# Shaping a minibinder for protoporphyrinogen IX dehydrogenase

The target is protoporphyrinogen IX dehydrogenase [quinone] from Pseudomonadota, an enzyme of heme biosynthesis.

Target sequence: MKSVLVLYYSHGGHTARIARRIWETIIAEGHKADLMGIVEADREGVDWNKYDTVIIGCAVIYGKMNRELVAFVNRFKAVLDAKATSFFSVSLIARAEAKCTPEGNLYTRKFLENNPWKPKDAHCFAGKVDYPNWGWLDTKAIQMIMKMTKGPTEPTAIIDYTNWDDVPEYARHCLTLQA

Starting minibinder, 69 residues: DKTLAEELEEVASDDDYDDESKLAFLKVIHDALNEILEDEDLDPDDRAEFEELLAMVKKFIEEFKERLS

Folding the sequences together gives this model.
């Protein structure tokens, strides 16, 4: 039986939804798990001795990983290096199959290559287009990128690109990881 | 029906947004274009358009970096 921390940064809630499904899957598999957002983890701290496995997820916003989450994992690098760890990213470019791997996803690849903390495992999920819930400049940037890649630009579009069958499969894979 | 170049110019000239926000926007477009242009099977007409757009984006990035310095 494993004891898992699922830690995430989410901007608009979609990464939180993925993280929750991972947490639910781990509980359903008969293991212990806690789910924490990065703000809560920073504010309240983490009792690291509770967990043998840590899954860390980050939404990619404007091509960047969240600075607070990056600072957090590097602050606790020594603790995390002693545990079974996986990192997952959530990005819109991962809607393309070739970009839905750590090697093919520019933003994930750059993070894994350049960041001091190195997870034992990595994964990519496609995100969600949610234009009505975004600011004007964010919407404009994604609309232009979608035009270039033949994707949806309608300003009322809400399209979930996440492969929701992959999420519990990833969660079960994480239960096999070793320190 | 605006071209991508016309849309880019509209954002760059929109006084409702500050120079730092515009620079962040331009960097997103820049990175996306570089990735898209790595596709060897990209339609030649699209490649020509995106290469022109990338040149415009680089020019705007330089201009806004200078204004912010």
């Amino acid at each position: 039986m494993k004891s898992v921390l699922v830690l995430y940064y989410s901007h608009g809630g979609h990464t939180a939804r993925i993280a929750r499904r991972i947490w639910e899957t781990i509980i359903a598999e008969g293991h212990k798990a806690d789910l924490m957002g990065i703000v809560e983890a920073d504010r309240e701290g983490v009792d690291w001795n509770k967990y043998d496995t840590v899954i860390i997820g980050c939404a990619v916003i404007y091509g960047k990983m969240n600075r607070e989450l990056v600072a957090f994992v590097n602050r606790f690098k020594a603790v995390l290096d002693a545990k079974a760890t996986s990192f997952f990213s959530v990005s819109l470019i991962a809607r393309a199959e070739a970009k839905c791997t750590p090697e093919g996803n520019l933003y994930t690849r750059k993070f894994l290559e350049n960041n001091p903390w190195k997870p034992k495992d990595a994964h990519c999920f496609a995100g969600k287009v949610d234009y009505p819930n975004w600011g004007w400049l964010d919407t404009k940037a994604i609309q232009m990128i979608m035009k270039m890649t033949k994707g949806p630009t309608e300003p009322t579009a809400i399209i979930d690109y996440t492969n929701w069958d992959d999420v519990p499969e990833y969660a079960r894979h994480c239960l096999t990881l070793q320190a | 029906d605006k071209t991508l170049a016309e849309e880019l110019e509209e954002v760059a000239s929109d006084d409702d947004y500050d120079d730092e926000s515009k620079l962040a926007f331009l960097k997103v477009i820049h990175d996306a274009l570089n990735e898209i242009l790595e596709d060897e099977d990209l339609d030649p007409d699209d490649r020509a358009e995106f290469e022109e757009l990338l040149a415009m984006v680089k020019k705007f990035i330089e201009e806004f970096k200078e204004r912010l310095s």

The site centers on a target helix displaying W136, L137, A141, M144, I145 and M148. Target Y62, L106 and Y107 lie nearby, along with lysines including K110, K140, K147 and K150.

All structures and outcomes here are computed, with nothing measured in the lab. Each mutant is built from and compared with the current lead, initially the starting design.

## L4A+A32L

Problem: Binder L4, in helix 1, rests against target M144, K147 and M148, while A32, in helix 2, meets target I145. What happens when the first shrinks and the second grows?

Solution: The mutant ranks worse and is dropped. A4 only grazes the methionines, and L32 gains no new partner. Lost packing at position 4 is a likely cause, though the swaps are not separated here.

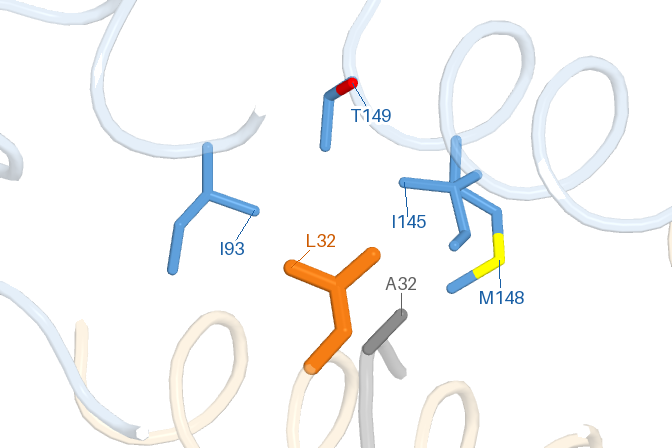
A32L near target I93, I145, M148 and T149, with the old side chain gray, the new one orange and target residues blue. Dashes in these pictures mark polar contacts in a single prediction; the text goes by what most predictions agree on, which may be fewer bonds.

## D31E

Problem: Binder D31, in helix 2, just brushes target Y107. What does a longer acid do?

Solution: The ranking is about the same, so the current lead stays. E31 lies against Y107 and forms a salt bridge with target K110. Exposed charge pairs compete with water, which may cancel the benefit.

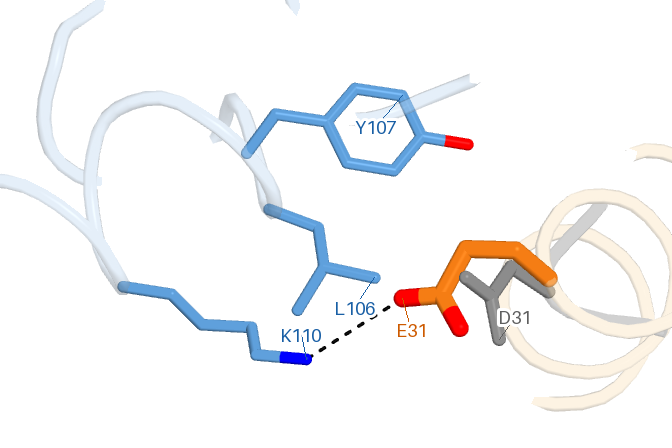
D31E beside target L106, Y107 and K110.

## A32P+D46V

Problem: Binder A32 touches target I145, and D46, in helix 3, forms a salt bridge with target K150. How do proline and valine fare?

Solution: The pair is computed to be roughly neutral and is not kept. P32 adds contact with target Y62, while V46 has no lasting partner. The effects may offset each other, or both may be small.

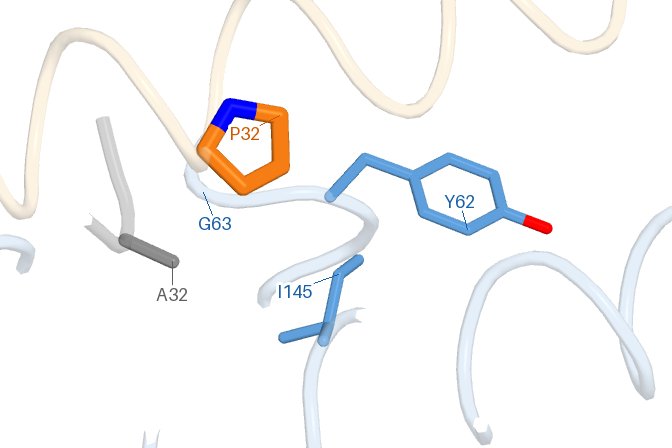
A32P with target Y62, G63 and I145.

## L4E+F50N

Problem: Binder L4 covers target M144, K147 and M148, and F50, in helix 3, also meets M148. Can polar residues take their places?

Solution: This is a poorer predicted binder, and it is set aside. E4 retains only K147, and N50 hardly reaches M148. Both swaps strip nonpolar cover from the methionine patch, so either could be responsible.

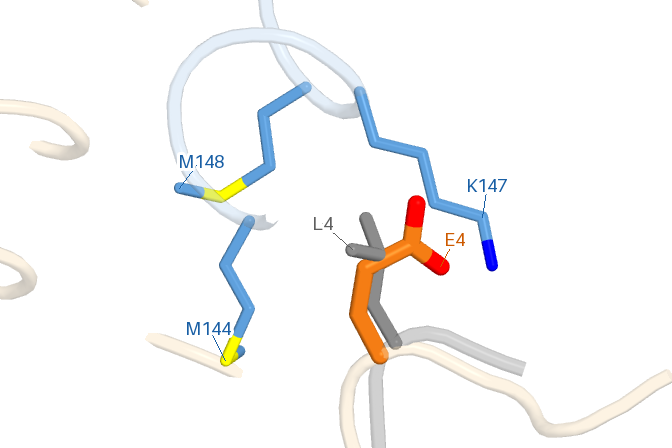
L4E facing target M144, K147 and M148.

## S21G

Problem: Binder S21, in helix 2, makes glancing contact with target L137. What follows from removing its side chain?

Solution: The swap is computed to be favorable, and this mutant becomes the current lead. G21 skims target W136 and L137, binder F25 gains contact with W136, and binder E7 loses target K140 and M144. Glycine may let the helix settle differently against the target, since it contributes little contact itself.

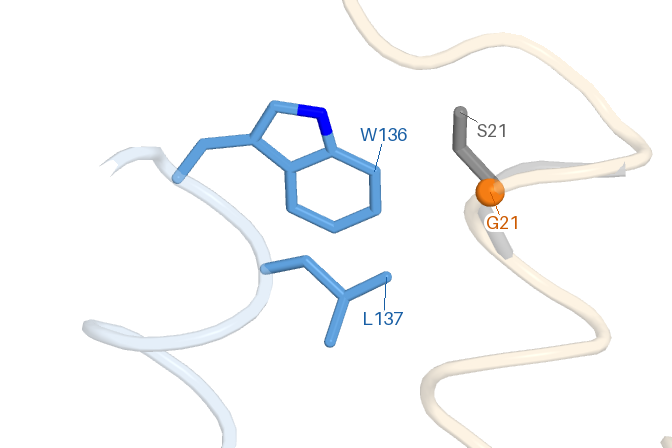
S21G near target W136 and L137, with the old binder overlaid on the new pose.

## V28I

Problem: Binder V28, in helix 2, leans on target Y62. Does one more carbon matter?

Solution: The mutant ranks far better and takes over as the current lead. I28 keeps Y62 and also reaches target A141. Alanine's small side chain probably leaves a hollow that isoleucine fills more completely than valine.

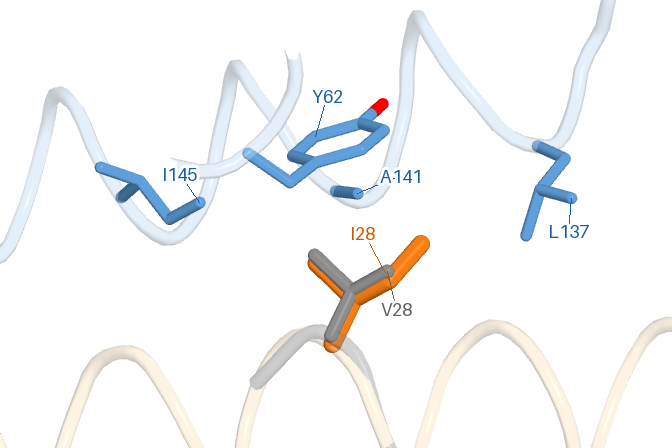
V28I among target Y62, L137, A141 and I145.

## I28W+A32V

Problem: Binder I28 spans target Y62 and A141, and A32 sits against target I145. What if both grow?

Solution: The result is inferior by the score and is not carried forward. W28 adds target G63, I142 and I145 and a hydrogen bond to Y107, while V32 keeps I145. However, binder I29 loses target A141 and M144. The added bulk may displace neighboring packing, though neither swap can be blamed alone.

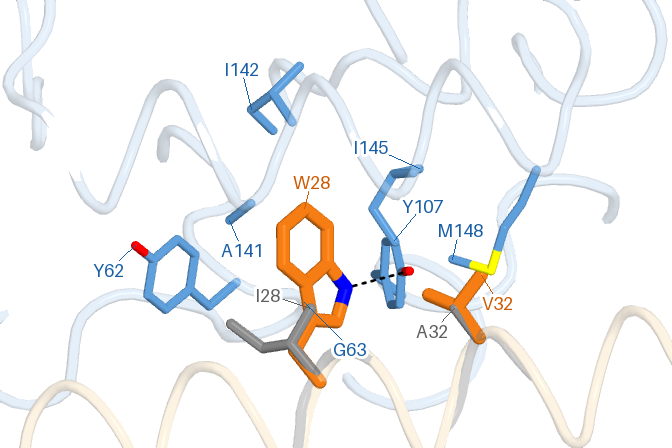
I28W+A32V with target Y62, G63, Y107, A141, I142, I145 and M148, the old binder superimposed on the new pose.

## D14H

Problem: Binder D14 lies in a loop and has no consistent target partner. How does histidine do there?

Solution: It is computed to be unfavorable, so D14 stays. H14 and binder V11 both gain contact with target W136, but binder I28 loses target A141. Contact at the edge may come at the expense of the central fit.

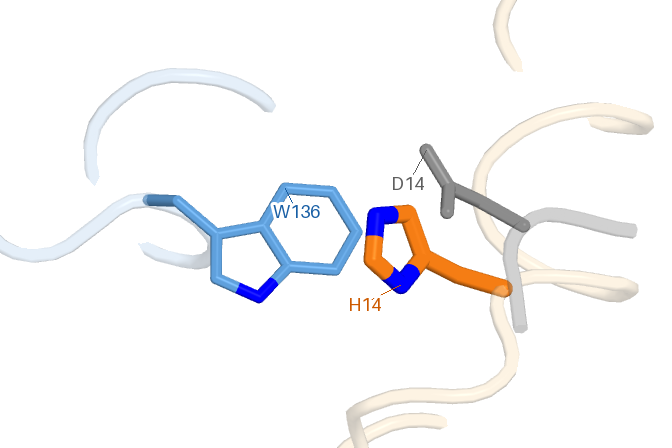
D14H next to target W136.

## E7K

Problem: Binder E7, in helix 1, forms a salt bridge with target K147. What does reversing the charge do?

Solution: The mutant is a comparable predicted binder, leaving the current lead in place. K7 lies along K147, while binder V11 gains target W136 and binder A24 and I28 gain target L137. The salt bridge may be worth little, or the new packing may compensate.

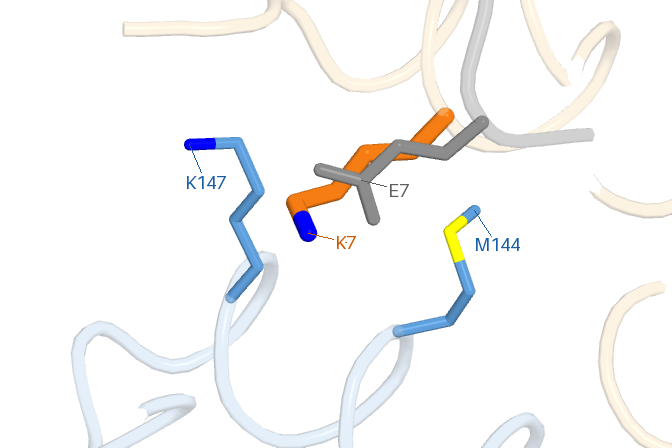
E7K alongside target M144 and K147.

## D18M+F50N

Problem: Binder loop residue D18 grazes target W136, and F50 presses against target M148. What comes of making the first nonpolar and the second polar?

Solution: The mutant is far inferior by the score and is discarded. Neither new residue holds a target contact, and binder I29 loses target A141. F50N has now appeared in two unfavorable pairs, which suggests that the aromatic ring matters without isolating its effect.

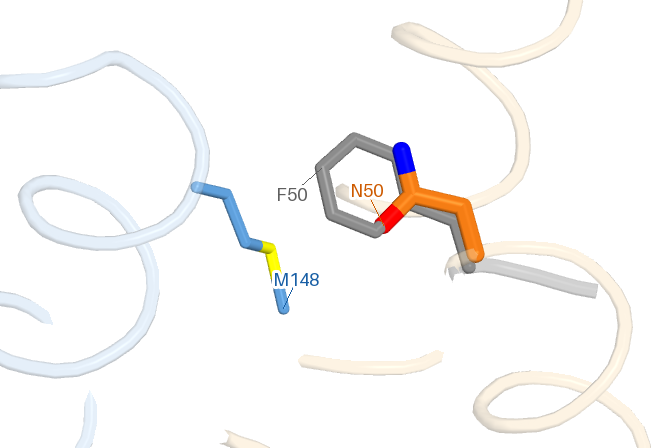
F50N near target M148.

## L8E+L53W

Problem: Binder L8, in helix 1, contacts target M144, while L53, in helix 3, lightly touches M144 and M148. How do an acid and a large aromatic ring compare?

Solution: This is a far poorer predicted binder, and the current lead stands. The mutant cannot be placed reliably on the target, so contacts offer no explanation. A partly buried charge or crowding between the binder's helices is plausible.

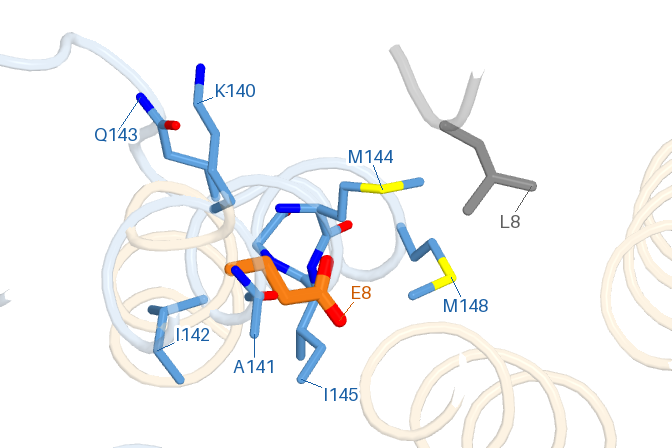
L8E overlaid on the earlier design's pose, with target K140, A141, I142, Q143, M144, I145, M146 and M148.

## Y17E+E35D

Problem: Binder loop residue Y17 rests on target W136, and E35, in helix 2, touches and hydrogen-bonds to target Y107. What happens with a new acid at 17 and a shorter one at 35?

Solution: The mutant is superior by the score and becomes the current lead. E17 still meets W136, and D35 keeps the hydrogen bond while adding target L106. Binder V11 gains W136, binder D14 hydrogen-bonds to it, and binder A24 reaches target L137. The fit seems to improve at both ends of the site, but the credit cannot be divided between the swaps.

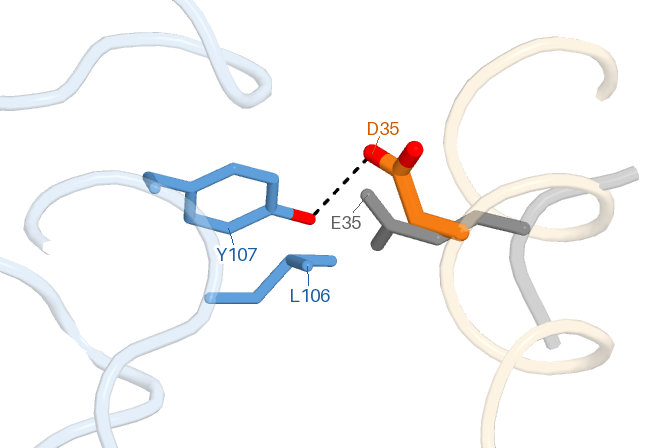
E35D beside target L106 and Y107.

## L53V

Problem: In the current lead, binder L53 sits against target M144. What does a shorter side chain change?

Solution: The mutant ranks about level and is not adopted. V53 only brushes M144, binder I36 gains target T149, and binder V11 loses target K140. Leucine's full reach appears dispensable here.

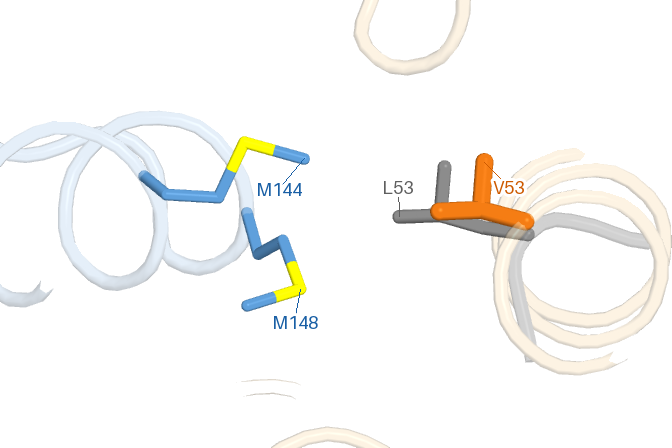
L53V with target M144 and M148.

## D14V

Problem: Binder D14 now touches target W136 and hydrogen-bonds to it. How does nonpolar valine fare beside that ring?

Solution: The swap is computed to be unfavorable and is dropped. V14 touches W136 without the hydrogen bond, and binder E17 and F25 lose that tryptophan. Histidine also ranked worse before this bond appeared, so aspartate may additionally help through loop shape or charge.

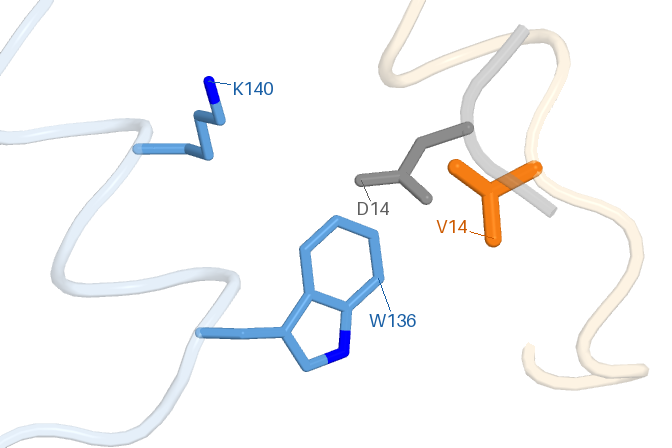
D14V near target W136 and K140.

## L4G

Problem: Binder L4 still lies across target M144, K147 and M148. What happens without its side chain?

Solution: The mutant ranks worse, and L4 is retained. G4 makes only faint contact with M144 and K147 and none with M148. This single swap supports the idea that nonpolar bulk matters here, consistent with the pairs containing L4A and L4E.

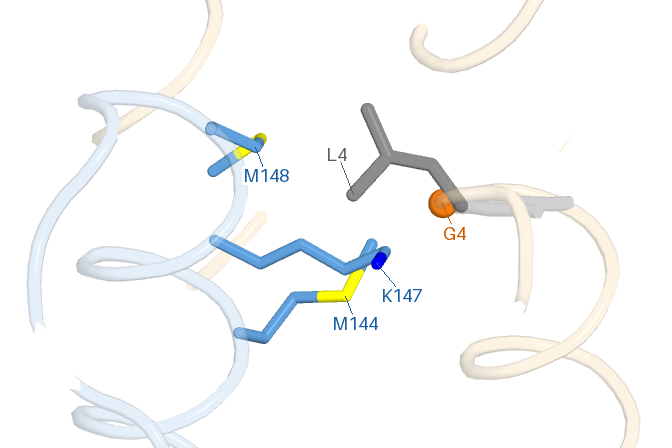
L4G facing target M144, K147 and M148.

## The final design: Y17E+S21G+V28I+E35D

The best design overall carries these four swaps. It ranks far better than the start, and its interface is predicted with confidence.

Final sequence: DKTLAEELEEVASDDDEDDEGKLAFLKIIHDALNDILEDEDLDPDDRAEFEELLAMVKKFIEEFKERLS

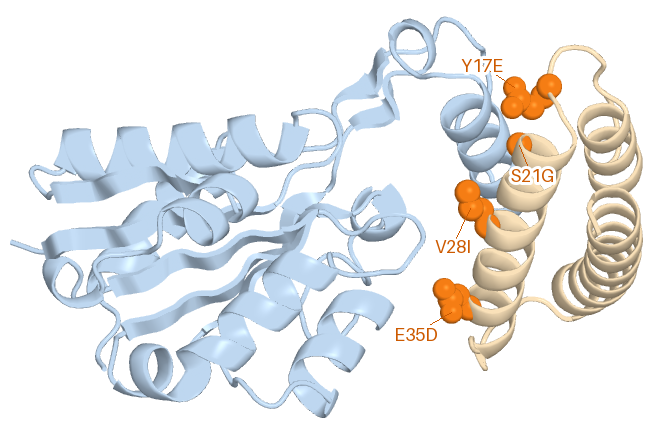
The final complex, with the target pale blue, the binder pale orange and side chains that differ from the start as orange spheres.

## What this target wants from a binder

The predictions favor a closely fitted nonpolar center. Binder F25, I28, I29 and A32 cover the surface around target A141 and I145, with isoleucine at 28 giving the clearest single gain. Binder L4, L8, L33, I36 and F50 surround target M144 and M148, and the evidence for keeping a sizable hydrophobic residue is most direct at position 4.

At the edges, the predictions favor small or acidic binder residues: glycine at 21, aspartate at 14 beside target W136, and E17 together with D35, which hydrogen-bonds to target Y107. Salt bridges to the surrounding lysines appear less decisive, since mutants that add one at binder position 31 or remove one at 7 or 46 rank about the same.

The predictions argue against trimming binder L4, replacing D14 with histidine or valine, and enlarging 28 and 32 together. The largest losses come from pairs that put a polar residue at 8 or 50, although their partner swaps may contribute. Extra contacts alone do not ensure a better predicted binder, particularly when the packing around target A141 is disturbed.